# Reshaping a minibinder against an atypical PilZ protein

We began with a 65-residue, three-helix minibinder that had no reliably predicted way of sitting on its target, an atypical PilZ domain-containing cyclic di-GMP receptor from Rhodanobacteraceae. Every structure and binding effect here was computed, so treat each as a plausible guess rather than a measurement.

The target: MNASAWDEFQQLLACEGDWLAELEPLSLPLDERMAAGYAERNLAALGMLDVLDERTAEVSDEDSPLVQDLARMDAKLTALIHIINRVLIPDALTRPRHTLRFNAVGALVPPALAPAGEGALLRIRLDACPSFPLELPVRVERRFPDGRVFLTFENHSDALGEGLERMVFRHHRRRVAVTRQGHGPAA

The starting binder: MSFPERFRQAVRDVDEALSDPLALQAELIALLGVIREYLREATGQAGIETDNQAFERWVRDERPR

In silico complex, binder last:
């Protein structure tokens, strides 16, 4: 056992927010075929998120017309992705969301999601593409007195870790940008 | 597979999914992904930094050791 996966989790950037998330029982350790299947699907989902969730740096009216056109096209694609995710199949809008925090180390889940056993499959549907959920085998690492549970990812790979880090990085940048652009009352 | 071929395949996948709302949503998102990958290539050629490029720069230059 390392010094503490919980300590590492707390030291790294994490996504924190409300998402469609669920846990279902999963026997651990995974057999080789199941482990490979989850790894393949998760890398595909992260790859899709890299494309669908990616945004460009802000451009100004001093940039070339080509640069400004590319930025406008990218904004339109983002809007279309949001429309399709919200309008065409609204079932996701009726399911409960859960506040959770996760990064490449693991996930901290609320009492409502706490697994009964020691192994589970954590499914997270991110807003950019709910049709391609992350389905991450997890192990209970720590249960807290308030009912929250810290989960670590089973069968983690460098590729999966980097994909999760990229996702967390994008989330953090957007949280910082939104906070800076939000203003207090005019006065 | 080239962009025109990937685009045509994505359009066929949408057409094949028209009667299944969940499949249709997934294939429409996949089609928009193909288009965004092409736009990302043009964006890189024009010198505009994307989120993923910013991550790579952060990993190289700024991530704590």
């Amino acid at each position: 056992m390392n010094a503490s996966a919980w300590d590492e989790f707390q030291q790294l950037l994490a996504c924190e927010g409300d998402w469609l998330a669920e846990l279902e029982p999963l026997s651990l350790p995974l057999d080789e075929r199941m482990a490979a299947g989850y790894a393949e699907r998760n890398l595909a989902a992260l790859g899709m998120l890299d494309v669908l969730d990616e945004r460009t740096a802000e451009v100004s009216d001093e940039d070339s017309p080509l640069v400004q056109d590319l930025a406008r096209m990218d904004a339109k694609l983002t809007a279309l992705i949001h429309i399709i995710n919200r309008v065409l199949i609204p079932d996701a809008l009726t399911r409960p969301r859960h506040t959770l925090r996760f990064n490449a180390v693991g996930a901290l889940v609320p009492p409502a999601l706490a697994p009964a056993g020691e192994g589970a499959l954590l499914r997270i549907r991110l807003d950019a593409c709910p049709s391609f959920p992350l389905e991450l085998p997890v192990r209970v690492e720590r249960r807290f007195p308030d009912g929250r549970v810290f989960l670590t990812f089973e069968n983690h790979s460098d590729a999966l870790g980097e994909g999760l880090e990229r996702m967390v990085f994008r989330h953090h940048r957007r949280r910082v940008a939104v906070t800076r652009q939000g203003h207090g009352p005019a006065a | 597979m080239s962009f025109p071929e990937r685009f045509r395949q994505a359009v066929r996948d949408v057409d094949e999914a028209l009667s299944d709302p969940l499949a249709l949503q997934a294939e429409l998102i996949a089609l928009l992904g193909v288009i965004r990958e092409y736009l990302r290539e043009a964006t890189g050629q024009a010198g505009i930094e994307t989120d993923n490029q910013a991550f790579e720069r952060w990993v190289r230059d700024e991530r704590p050791r």

Each round mutated the best design so far and was judged against it.

## Round 1: F to W at position 55

Binder F55, in helix 3, had no dependable contacts when it became the larger W. The prediction flagged a possible affinity loss, so F stayed. No clear pose emerged to explain why.

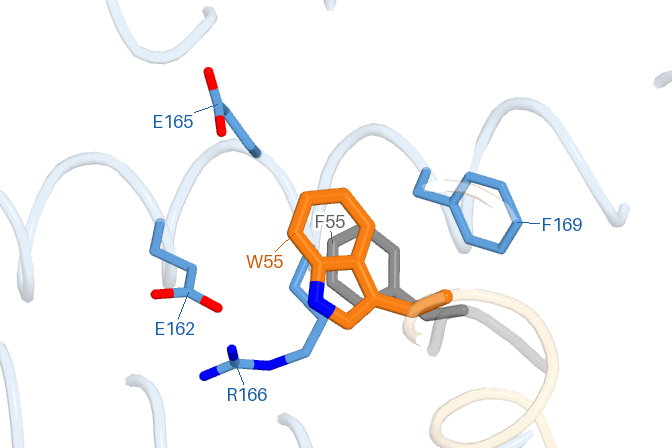
F to W at position 55 near target E162, E165, R166 and F169, with the old side chain gray, the new one orange and target residues blue. In every panel, a dashed line is a polar contact in that particular model; the discussion ignores those that don't recur across predictions.

## Round 2: L to M at position 28, R to H at position 63

Binder L28, in helix 2, and R63, in a loop, likewise had no settled partners. With these mutations, the binder was expected to bind less tightly, and both were dropped. Its placement remained too uncertain to interpret.

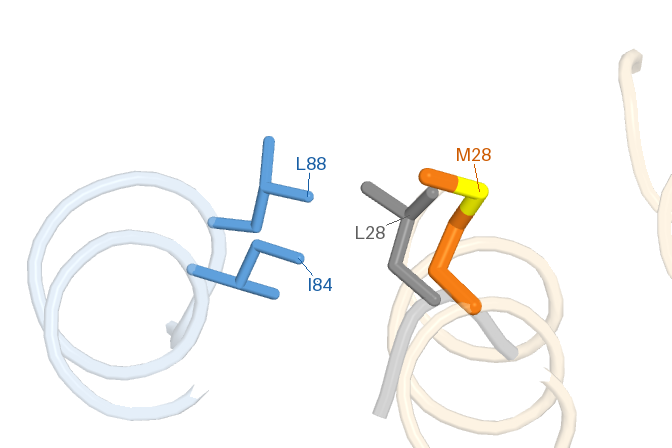
L to M at position 28, with target I84 and L88.

## Round 3: E to D at position 37, A to L at position 42

On the still unplaced helix 2, one acidic side chain shrank and one nonpolar side chain grew. For target binding, the computed verdict was unfavorable. We kept neither, and again had no trustworthy contacts to consult.

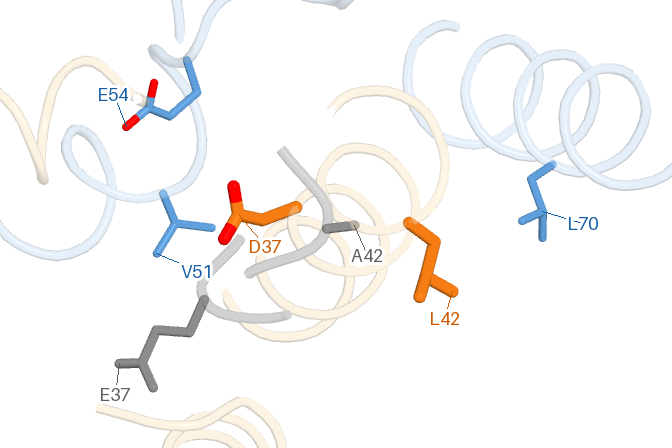
E to D at position 37 and A to L at position 42, with target V51, E54 and L70.

## Round 4: T to Y at position 50, F to K at position 55

Binder loop residue T50 became aromatic while F55 became charged; neither had established contacts. What this did to predicted binding was reduce it. The pose stayed unresolved, and the starting design stood.

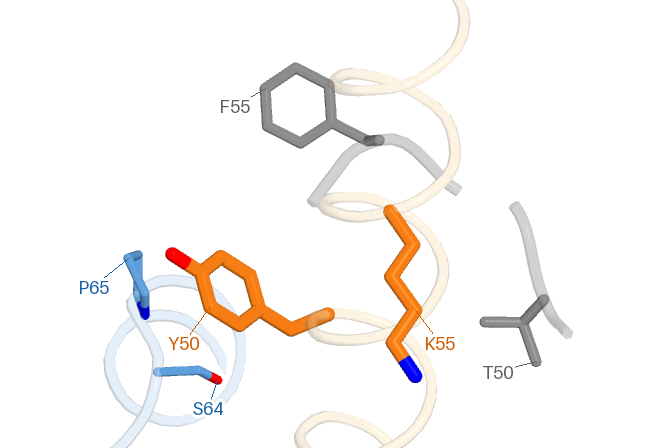
T to Y at position 50 and F to K at position 55, with target S64 and P65.

## Round 5: A to V at position 54, F to Y at position 55

These helix 3 neighbors, still without firm partners, gained two methyl groups and a hydroxyl, respectively. Modelled binding afterward was tentatively improved, and both mutations carried forward.

Now we had a pose. Binder V54 lay against target F169 and R173, while Y55 met target E165, R166 and F169 and hydrogen-bonded to E165. Added nonpolar surface or that bond could have helped; the pairing left the credit unassigned.

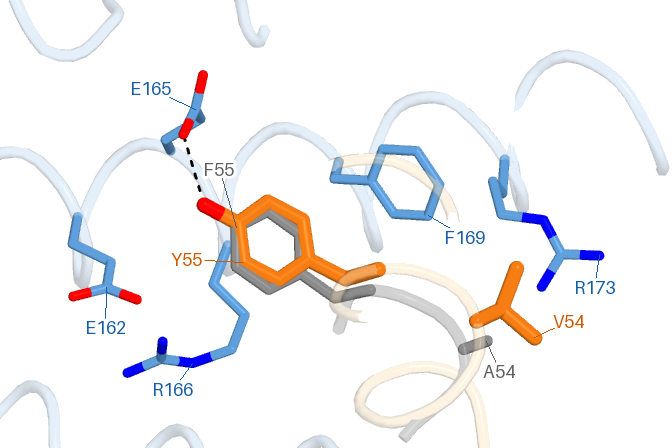
A to V at position 54 and F to Y at position 55, with target E165, R166, F169 and R173.

## Round 6: I to T at position 29

Binder I29, in helix 2, touched target L52, I81, I84 and F132. The T variant was a keeper, predicted to bind far better.

The pose shifted, putting T29 against target M48, V51 and L52. Binder F3, F7 and L22 picked up target L70, M73 and F132, respectively, while binder Q25 left target L88 and I89, and binder L32 left L80. Perhaps the smaller side chain let the whole helix settle more favorably.

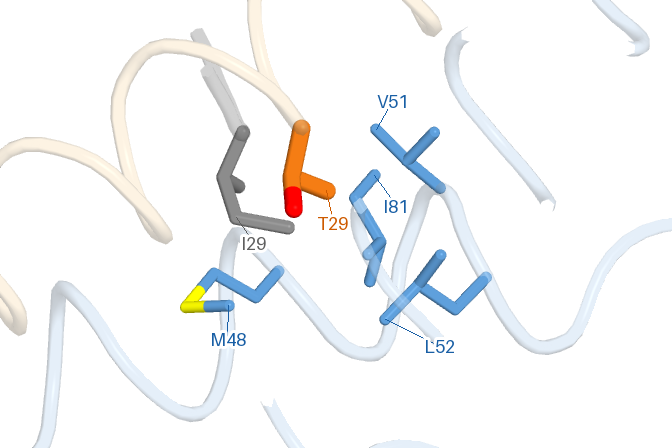
I to T at position 29, with target M48, V51, L52 and I81, the old binder overlaid on the new pose.

## Round 7: Q to G at position 45, Y to F at position 55

Binder loop residue Q45 touched target A57 and hydrogen-bonded to the E58 backbone. Binder Y55 contacted target E162, E165, R166 and F169, still bonding to E165. The prediction flagged the pair as possibly neutral for affinity, and neither was adopted.

G45 had no lasting contact, while F55 kept the packing without the bond. Apparently neither hydrogen bond was essential.

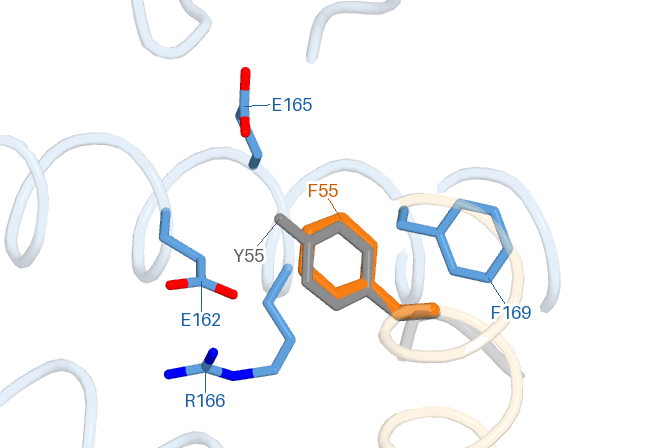
Y to F at position 55, with target E162, E165, R166 and F169.

## Round 8: Y to S at position 55

This removed the ring lying across target E162, E165, R166 and F169. With S, the binder was expected to bind about as tightly, so Y stayed.

S55 still reached target R166 and F169. Binder W58 gained target L13, and binder N52 stopped packing against target E54. The ring seemed dispensable in this pose.

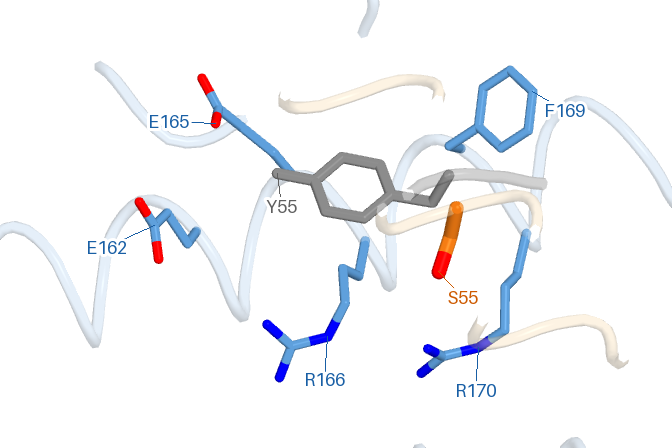
Y to S at position 55, with target E162, E165, R166, F169 and R170.

## Round 9: Y to F at position 38

Binder Y38, in helix 2, rested on target L66 and L70. For target binding, removing its hydroxyl had essentially no computed effect, and Y remained. F38 met the same leucines, suggesting that the ring supplied the contact.

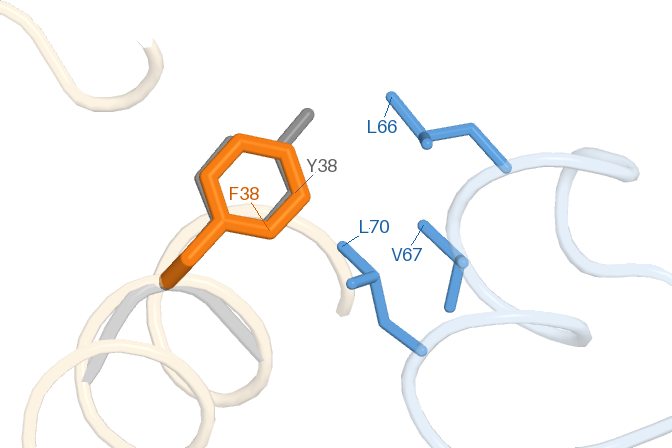
Y to F at position 38, with target L66, V67 and L70.

## Round 10: L to K at position 39, W to S at position 58

Binder L39, in helix 2, touched target V67 and L70; W58, in helix 3, covered target E165 and F169. What the pair did to predicted binding was essentially nothing, and it was set aside.

K39 reached target A57, V59, L70 and A71 and formed a salt bridge with D74, while S58 only grazed F169. A gain may have offset a loss, though contacts elsewhere changed too.

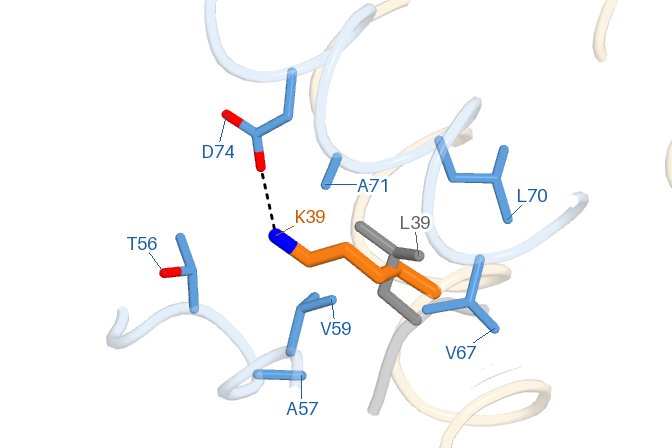
L to K at position 39, with target A57, V59, V67, L70, A71 and D74.

## Round 11: L to P at position 28

Binder L28 now nestled against target L80 and I81. Modelled binding after this mutation was, tentatively, greatly reduced, so L stayed.

The variant had no reliable pose. Proline lacks the backbone NH that a helix uses for hydrogen bonding, so it probably distorted helix 2 besides removing a hydrophobic contact.

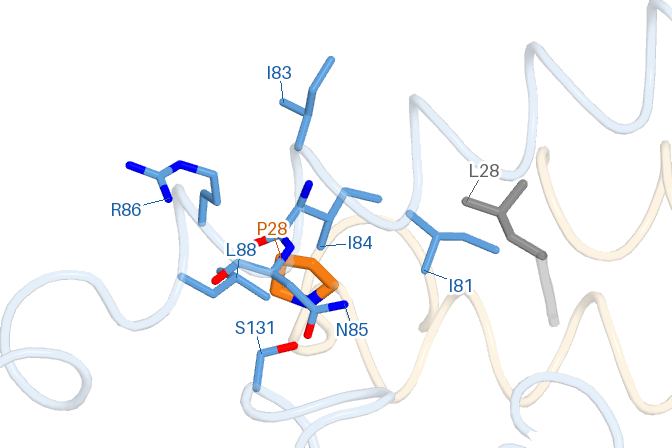
L to P at position 28, overlaid on the earlier pose, with target I81, I84, N85 and L88.

## Round 12: Q to D at position 25, L to F at position 32

On helix 2, binder Q25 touched target M48, I84 and C129 and hydrogen-bonded to N85 and S131. Binder L32 met target V51, D74 and L77. This variant was one to drop, predicted to bind far worse.

D25 kept a bond to target S131 and touched I89; F32 moved onto target L77, L80, I81 and I84. The shifted pose made some new contacts but lost those that binder F3, F7 and L22 had gained in round 6. Either charge in a largely nonpolar spot or the bulkier ring could have been responsible.

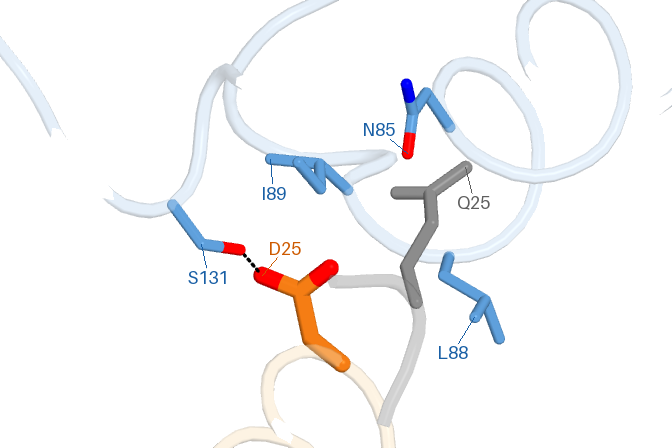
Q to D at position 25, with target N85, L88, I89 and S131, the old binder overlaid on the new pose.

## Round 13: D to A at position 15, Q to I at position 25

Binder D15, in helix 1, had no persistent partner. Q25 sat against target M48, I84 and C129, bonding to N85 and S131. The prediction flagged a possible affinity gain, and both mutations carried forward.

I25 gave up the bonds, kept the packing and added target I81; A15 stayed out of steady contact. A better hydrophobic match was a plausible reason, but removing D15's charge might also have contributed.

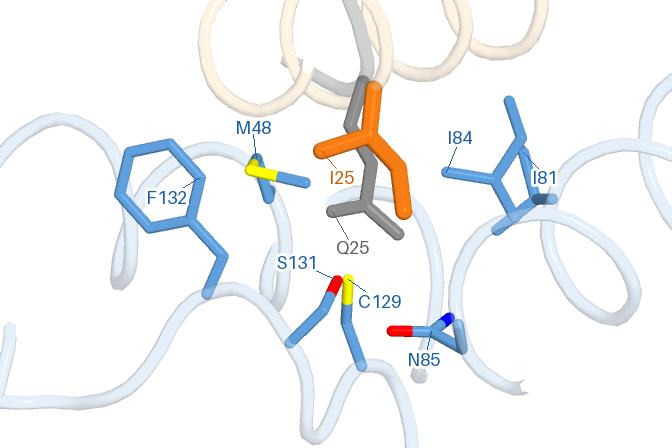
Q to I at position 25, with target M48, I81, I84, N85, C129 and S131.

## Round 14: V to Y at position 54, Y to N at position 55

Binder V54 leaned on target F169 and R173, and Y55 on target E162, E165, R166 and F169. With both replaced, the binder was expected to hold about as tightly, so neither mutation was kept.

Y54 retained valine's partners, while N55 made no stable contact. New interactions, including a salt bridge from binder R40 to target E54, may have compensated.

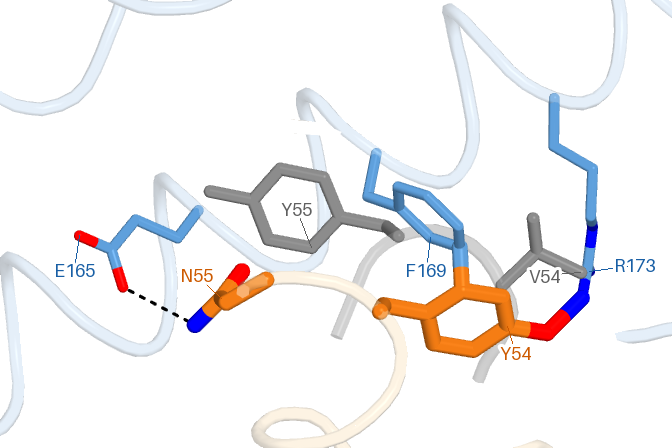
V to Y at position 54 and Y to N at position 55, with target E165, F169 and R173.

## Round 15: F to I at position 3, N to R at position 52

Binder F3, in helix 1, touched target L70. N52, in helix 3, hydrogen-bonded to target E54, R170 and the D50 backbone. For target binding, the pair was computed to be unfavorable, and was discarded.

I3 lost its contact. R52 traded those hydrogen bonds for a salt bridge with target D50, bringing its positive charge near target R166. Either change could have explained the decline.

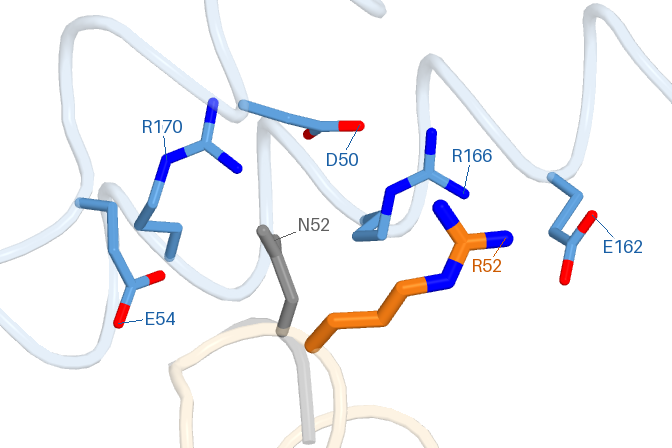
N to R at position 52, with target D50, E54, R166 and R170.

## Round 16: R to E at position 40, V to W at position 59

Binder R40, in helix 2, just brushed target A57, as V59, in helix 3, did target E165. What these mutations did to predicted binding was weaken it, and neither was retained.

E40 had no consistent partner, and W59 still only skimmed E165. Those contacts explained little, although binder T50, N52 and Y55 each lost some packing, hinting at an indirect effect.

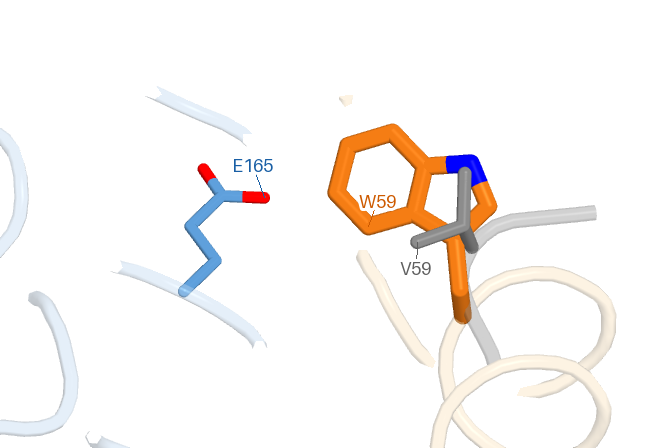
V to W at position 59, with target E165.

## The final design and what this target wants

The overall best came from round 13 and was predicted to bind far better than the start, with a confidently modelled interface. It carried D to A at position 15, Q to I at position 25, I to T at position 29, A to V at position 54 and F to Y at position 55.

Its sequence: MSFPERFRQAVRDVAEALSDPLALIAELTALLGVIREYLREATGQAGIETDNQVYERWVRDERPR

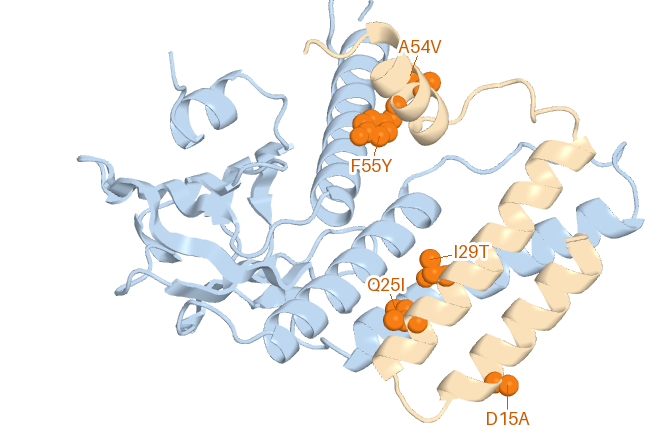
The final complex, with the target pale blue, the binder pale orange and side chains differing from the start as orange spheres.

So what did the predictions favor? First, an intact helix 2 with a mostly hydrophobic face. Binder I25, L28, L31, L32, I35, Y38 and L39 followed the target helix from L66 to I84, with the small T29 against target M48, V51 and L52. Binder R36 paired with target D74, and the aromatic F3 and F7 reached target L70 and M73, though none of those three was tested alone.

Second, they favored polar complementarity at the start of helix 3, where binder D51 paired with target R173 and R174 and neutral N52 hydrogen-bonded among mixed charges. Binder V54, Y55 and W58 covered target F169, but this patch tolerated substitution once the pose was established.

They disfavored proline at position 28 most clearly. They also argued against three combinations: D at 25 with F at 32 (strongly), I at 3 with R at 52, and E at 40 with W at 59.